Designing a minibinder against a putative pterin-4-alpha-carbinolamine dehydratase

The site on this putative bacterial pterin-4-alpha-carbinolamine dehydratase is a largely helical surface where hydrophobic side chains alternate with glycine, alanine and serine, and charged groups lie close by. A binder has to cover the nonpolar parts, follow the uneven relief and avoid burying polar groups without partners. All structures and binding effects described here are computed, and nothing has been measured.

Target sequence: MSPLSFQELESELKQLNGWTIENGKLHRAYQFPSFVEAFGFMSSLALVSEALGHHPEWFNVYNRVTIDLTTHDAGGITSKDIEWARKANQLEQFP

Starting binder, 91 residues: SDKDVVALLYNVAMHMLHAILLLATDADNKEGQKQTKKLMKAVKDVQNSKKLTDKQKIAKHLALLAKILKLVEKVAKPIREMNAANAKANQ

The predicted pose of the binder on its target:
């Protein structure tokens, strides 16, 4: 699997509200109303990660969750990172 | 407090079920969607019960979480296998 071209990545970013490129990785920082909400969000995306076979680099302190996505085997951002980020946007609100 | 634990378990269960529903919907897995919606109702019924104590709600939410974890594997395993096959075919 190859990294997205600059134009492909630029196009995908237009559709990924809240995501940016930081240090060559797809990046987003979340702030939730509480730890309970942050942990619920992470729990949902843990299931997505296992289902997709693709896992983020992420960090949580209390109500803050910081996420970085890259595909190490490809040496850059791929469609796997984009799909994960798209699912995160779909799941960021409590159902 | 027991009330705080109930809230945590409810929030985790509903978030997990939302993720399973999304995964099942994207995969057009009708049985997965149906079973997920059934568990969502069961979790909501426990949470909204006027007759259960907080300790009883904790026990029931934990039992439902065990069922949720089994359902996620039924939904996630075919997706993971398909994604692995697609990645190998693309290399």
């Amino acid at each position: 699997m190859s990294p997205l071209s600059f134009q492909e990545l630029e196009s995908e970013l237009k559709q990924l509200n809240g995501w940016t490129i930081e240090n060559g990785k797809l990046h987003r920082a979340y702030q939730f109303p509480s730890f309970v909400e942050a942990f619920g969000f992470m729990s949902s995306l843990a299931l997505v990660s296992e289902a997709l076979g693709h896992h983020p680099e992420w960090f949580n302190v209390y109500n803050r969750v910081t996420i970085d996505l890259t595909t190490h085997d490809a040496g850059g951002i791929t469609s796997k990172d984009i799909e994960w980020a798209r699912k995160a946007n779909q799941l960021e609100q409590f159902p | 407090s027991d009330k705080d634990v109930v809230a945590l378990l409810y929030n985790v269960a509903m978030h997990m079920l939302h993720a399973i529903l999304l995964l099942a919907t994207d995969a057009d897995n009708k049985e997965g969607q149906k079973q997920t919606k059934k568990l969502m109702k069961a979790v909501k019924d426990v949470q909204n019960s006027k007759k259960l104590t907080d300790k009883q709600k904790i026990a029931k939410h934990l039992a439902l979480l065990a069922k949720i974890l089994k359902l996620v594997e039924k939904v996630a395993k075919p997706i993971r296998e398909m994604n692995a096959a697609n990645a190998k075919a693309n290399q």

The binder's helix 1 makes most of the starting contacts, reaching the target's V36, F39, G40, S43, S44, L47, A51, K87, L91 and F94, among others. Its helix 3 adds contacts at the target's L47 and A51. Substitutions always refer to the binder, and each design is built on and compared with the running best, initially the starting sequence.

1. L23F with I79W ranks worse than the start. In helix 1, L23 touches the target's A51, and F23 extends this to V48 and K87. In helix 3, I79 only grazes the target's A51 and L52, whereas W79 rests against them. Meanwhile the binder's Y10, N11 and M14 lose the target's F94, although H18 gains it. Both substitutions are dropped.

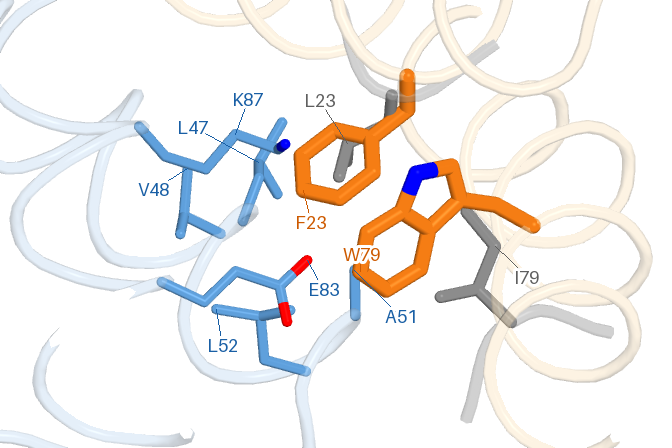
L23F and I79W near the target's V48, A51, L52 and K87, with old side chains gray, new ones orange and target residues blue. Each close-up shows one of several predicted models, with close polar atoms joined by dashes; the text follows the consensus of the predictions, so the two can differ.

2. L23F alone is predicted to destabilize the complex. The ring adds the target's V48, L52 and K87 to the leucine's contact with A51, but the binder's Y10, N11 and M14 again leave F94. A rigid ring here may shift helix 1, so that extra local contact comes at a cost further along. L23 stays.

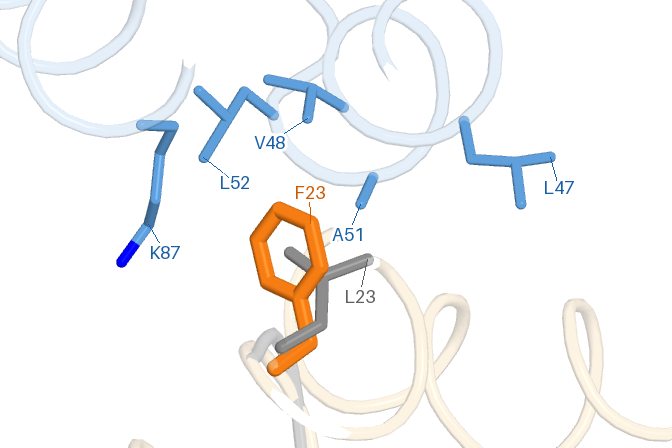
L23F with the target's L47, V48, A51, L52 and K87.

3. With V72F, the modelled interface improves greatly. Valine at this helix 3 position reaches only the target's L47, while phenylalanine spans L47, E50 and A51. The ring probably fills space that valine leaves open over the target helix. The binder's Y10 and N11 lose F94 here too, so that loss need not be decisive. This design becomes the running best.

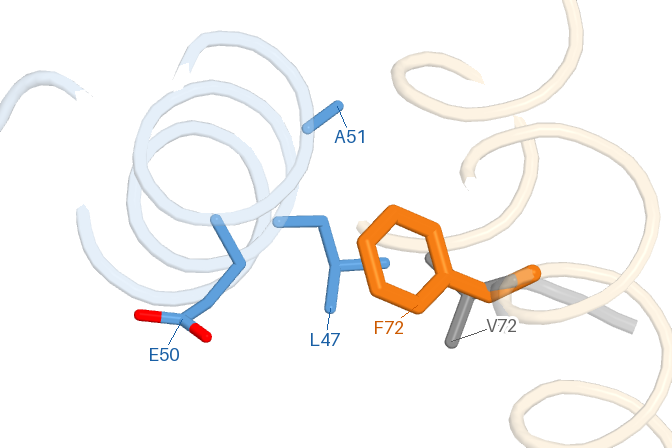
V72F with the target's L47, E50 and A51.

4. L22Y with L23M is computed to be strongly unfavorable. L22 lies against the target's K87, Q90 and L91, but Y22 keeps only Q90. M23 retains the target's A51 and trades K87 for L47 and V48, and the binder's N11 loses its hydrogen bond to E37. Uncovering L91 and the stem of K87 may be costly, though the two effects cannot be separated. Both leucines stay.

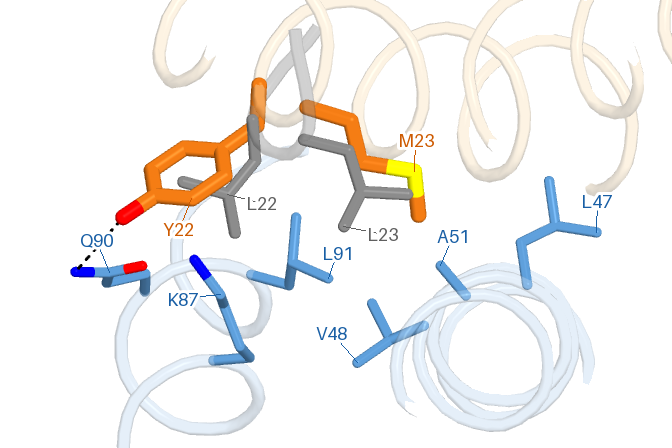
L22Y and L23M with the target's L47, V48, A51, K87, Q90 and L91.

5. N11S with I79W is predicted to stabilize the complex. In helix 1, S11 still touches the target's V36 and hydrogen-bonds to its backbone, replacing the asparagine's bond to E37. W79 covers the target's A51, L52 and K87, where isoleucine only brushes A51. Elsewhere the binder's L8 reaches F39, R80 forms a salt bridge with E50, and N83 bonds to the backbone of A51. Neither substitution can be credited alone, and both join F72 in the running best.

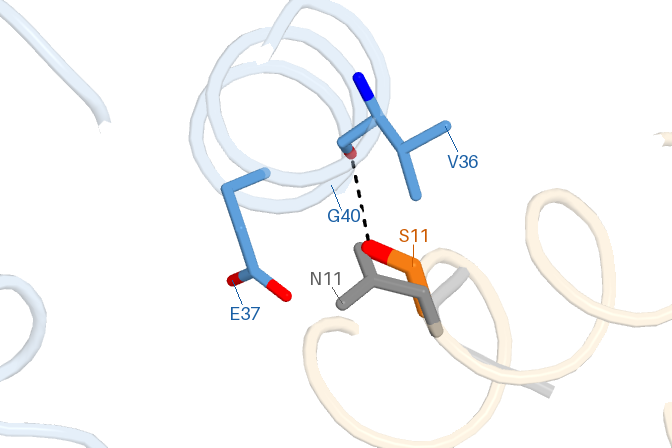
N11S with the target's V36, E37 and G40.

6. The modelled interface deteriorates sharply with M16Y. Tyrosine meets the same target residues as methionine, S43 and L47, but further along helix 1 the binder's L8 loses F39 and S11 loses V36 entirely. The ring may be too bulky for this spot and lever that end of the helix away. M16 is retained.

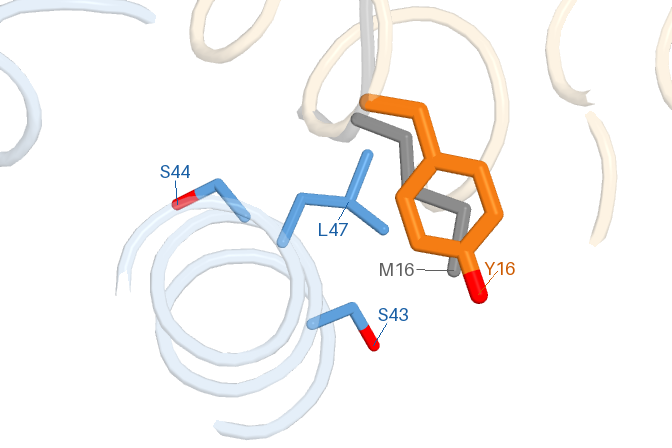
M16Y with the target's S43, S44 and L47.

7. F72I with R80K ranks much worse. I72 keeps the target's L47 but gives up E50 and A51. The binder's K80, though still positive, lies only at the fringe of E50 and A51 and does not reproduce the arginine's salt bridge. The reduced coverage mirrors design 3 in reverse, but either substitution could contribute. Neither is kept.

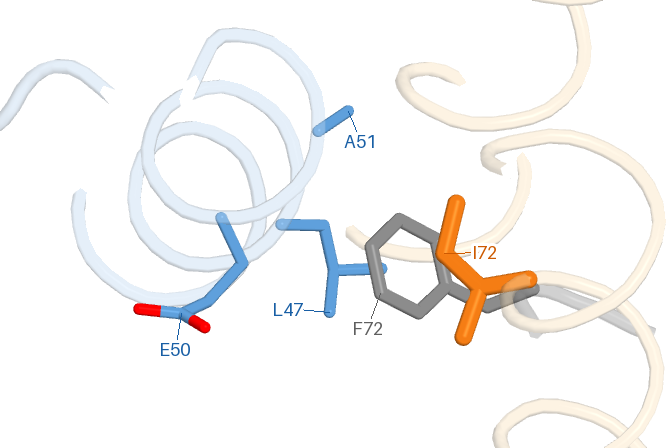
F72I with the target's L47, E50 and A51.

8. F72E is predicted to be deleterious. Glutamate touches only the target's L47, leaving E50 and A51, and the binder's A76 also loses A51. A carboxylate is a poor cover for nonpolar surface and may be repelled by E50. Valine, isoleucine and glutamate all fall short of the phenylalanine's reach, and F72 remains.

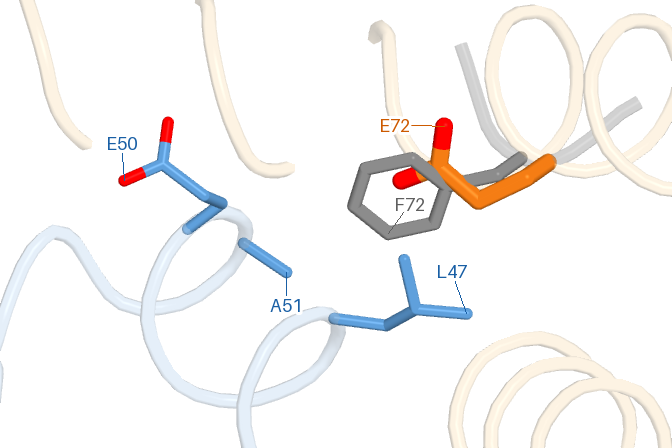
F72E with the target's L47, E50 and A51.

9. M16I ranks worse than the running best. Isoleucine preserves the contacts with the target's S43 and L47, while the binder's L8 slips off F39. Since both residues are hydrophobic, shape is the likelier cause: branching next to the backbone may fit less easily than methionine's flexible chain. The substitution is dropped.

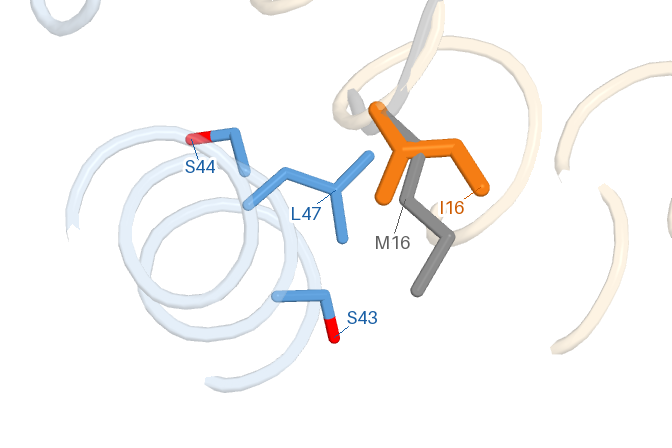
M16I with the target's S43, S44 and L47.

10. Together, L8W and H18R are computed to be unfavorable. In helix 1, W8 meets the target's V36 and F39 just as leucine does. R18 keeps the histidine's contact with F94 and adds a hydrogen bond to the backbone of P95. However, the binder's M14 and H15 lose F94, and S11 fits less closely against V36. Either larger side chain might unsettle the helix, and neither is carried forward.

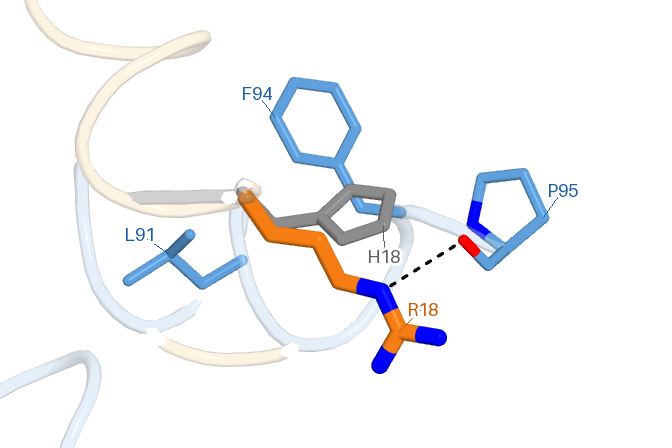
H18R with the target's L91, F94 and P95.

11. S11G with N83K is predicted to destabilize the complex. Glycine loses the serine's hydrogen bond and only skims the target's V36 and G40, while the binder's L8 leaves V36 and F39. In helix 3, K83 gains a salt bridge with the target's E83 but gives up the asparagine's contact with L52 and its bonds to the A51 and L52 backbone. Glycine's low helix propensity could also matter. The running best is unchanged.

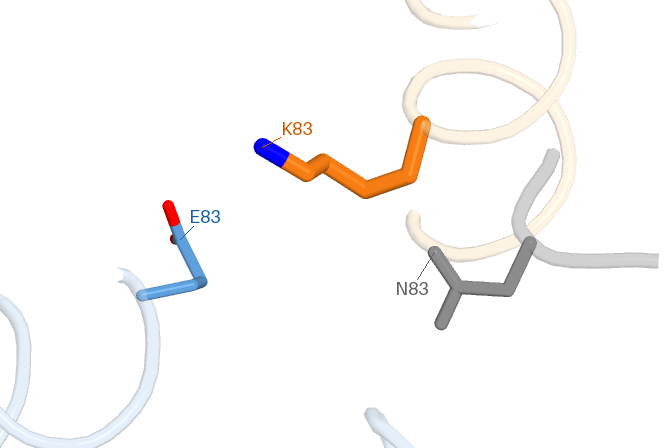
N83K with the target's E83, the old binder overlaid on the new pose.

12. L8M with M16Q is predicted to be neutral. M8 keeps the leucine's contacts with the target's V36 and F39 and adds F35. Q16 meets the target's S43 and L47 as methionine does, and the binder's M14 loses F94. Both replacements seem tolerated, unless their effects offset each other. They are not adopted.

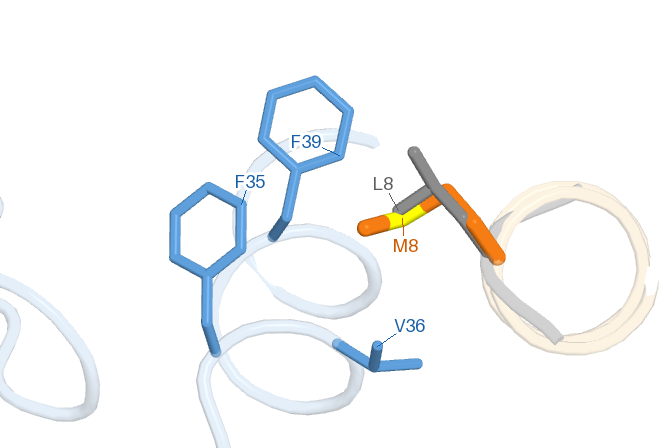
L8M with the target's F35, V36 and F39.

13. N83E leaves the ranking about the same. The binder's new glutamate forms a salt bridge with the target's K80, in place of the asparagine's backbone hydrogen bonds to A51 and L52 and its contact with L52. One set of polar interactions apparently substitutes for another. N83 stays in the running best.

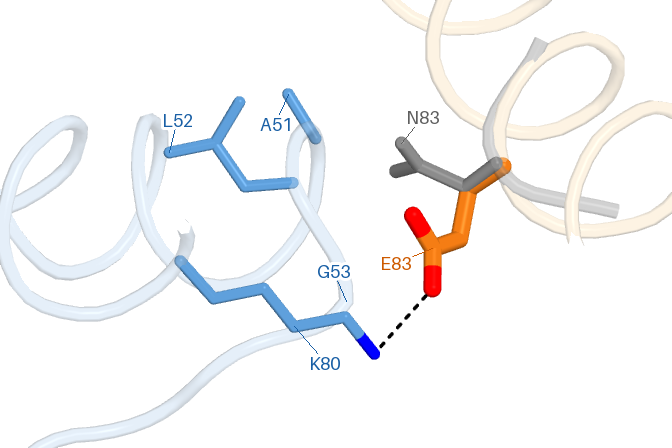
N83E with the target's A51, L52, G53 and K80.

14. With W79I and R80Q, the modelled interface neither improves nor deteriorates appreciably. I79 loses the target's L52 and K87 and hardly reaches A51. Q80 exchanges the salt bridge with E50 for a hydrogen bond to its backbone and a contact with A51. Thus W79 and the salt bridge appear dispensable in this combination, though glutamine may be compensating. The running best keeps W79 and R80.

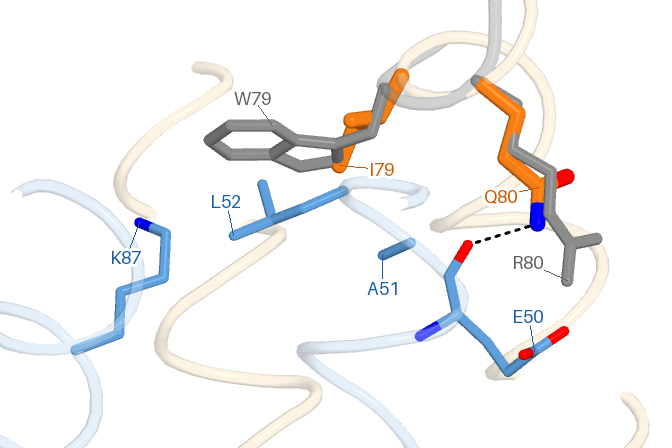
W79I and R80Q with the target's E50, A51, L52 and K87.

15. L8D is predicted to be highly deleterious. Aspartate still touches the target's V36 but loses F39, while the binder's S11 detaches from V36 and H15 from F41. A short, charged side chain probably pays to shed water beside this hydrophobic patch without covering it as leucine does. L8 is retained.

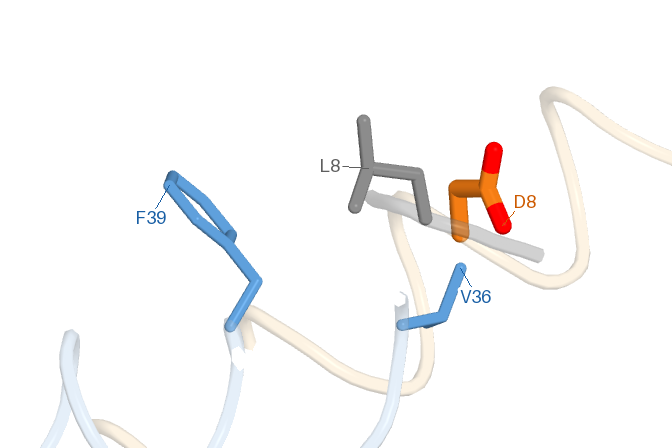
L8D with the target's V36 and F39.

16. M16L with A19I ranks far worse. In the running best, M16 contacts the target's S43 and L47, and A19, a turn further along helix 1, sits against S44 and L91. The new complex cannot be modelled reliably, so its contacts offer no explanation. Crowding by isoleucine is plausible, but leucine may share the responsibility. Both are discarded.

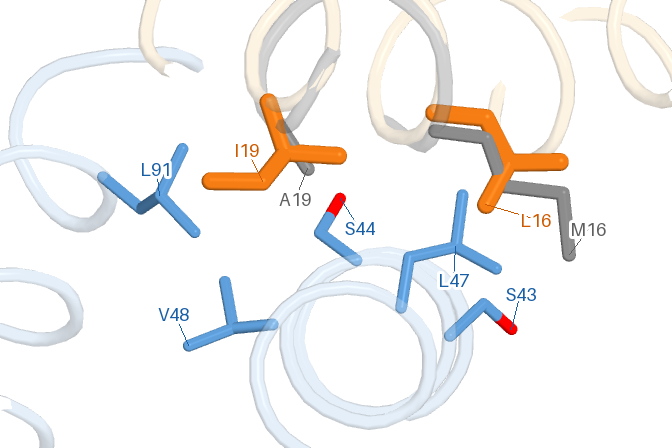
M16L and A19I with the target's S43, S44, L47, V48 and L91.

17. On its own, M16Q is computed to make little difference. Glutamine maintains the contacts with the target's S43 and L47, although the binder's M14 and H15 lose F94. Its tolerance, set against the penalties for tyrosine and isoleucine, suggests that a slender, flexible chain matters more here than hydrophobicity. M16 stays.

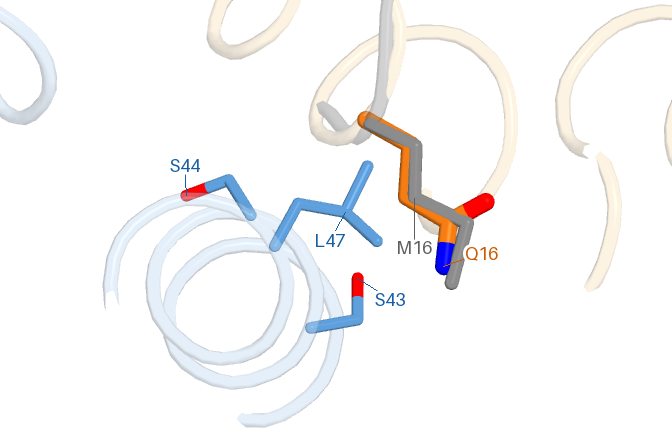
M16Q with the target's S43, S44 and L47.

18. A19N is predicted to destabilize the complex severely. Alanine's methyl group fits against the target's S44 and L91, whereas the placement of the asparagine design is too uncertain to assign contacts. Together with design 16, this suggests that there is little room beyond a methyl group, and burying an amide could add to the cost. A19 is kept.

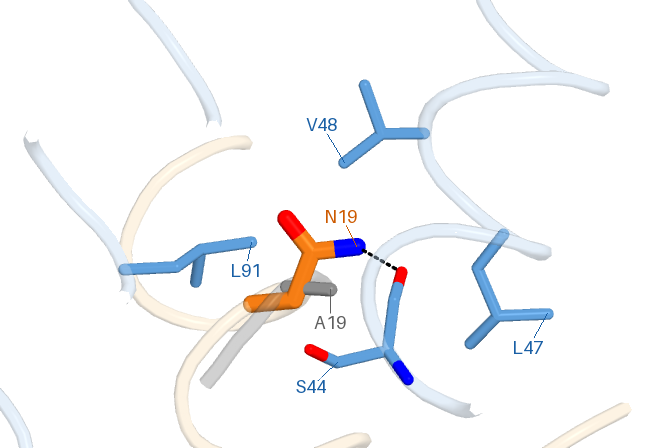
A19N with the target's S44, L47, V48 and L91.

19. H18F ranks about level with the running best. Phenylalanine retains the histidine's contact with the target's F94 and adds P95. Either ring appears adequate beside these loop residues, and the extra contact brings no clear predicted benefit. The substitution is not adopted.

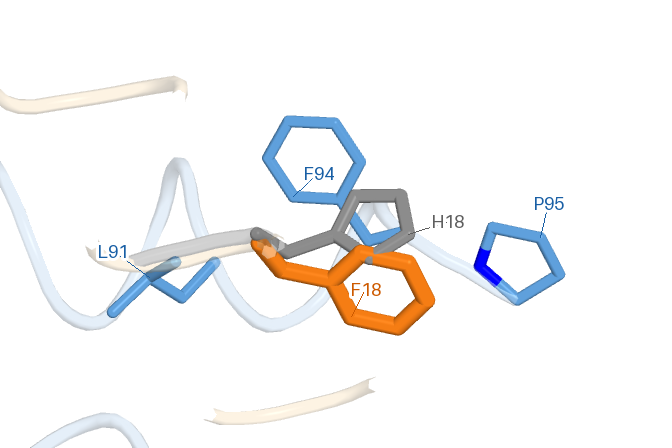
H18F with the target's L91, F94 and P95.

The best design overall is design 5, carrying N11S, V72F and I79W. It ranks far better than the start, and its interface is predicted with confidence.

Final binder: SDKDVVALLYSVAMHMLHAILLLATDADNKEGQKQTKKLMKAVKDVQNSKKLTDKQKIAKHLALLAKILKLFEKVAKPWREMNAANAKANQ

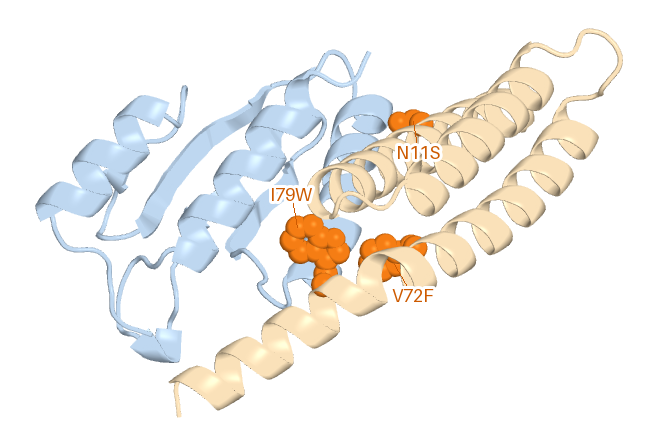
The whole final complex, with the target pale blue, the binder pale orange and side chains that differ from the start as orange spheres.

For this target, the predictions favor a closely fitted helix 1, supported by broad coverage from helix 3. The clearest gain comes from phenylalanine at binder position 72, across the target's L47, E50 and A51. Along helix 1, they favor leucine or probably methionine at 8 against the target's V36 and F39, a flexible methionine or glutamine at 16 over S43 and L47, and alanine at 19 against S44 and L91. Leucines at 22 and 23 are preferred to the alternatives tried, and position 18 accepts histidine or phenylalanine beside the target's F94.

Serine at binder position 11 and tryptophan at 79 are favored as a pair, with their separate contributions unresolved. Positions 80 and 83 accommodate more than one polar arrangement, and a new salt bridge does not by itself signal better predicted binding. The predictions argue against acidic side chains at 8 or 72, tyrosine or isoleucine at 16, enlargement of 19 and phenylalanine at 23. Added bulk is favored where it appears to fill open space, and disfavored where it seems to displace the rest of the helix.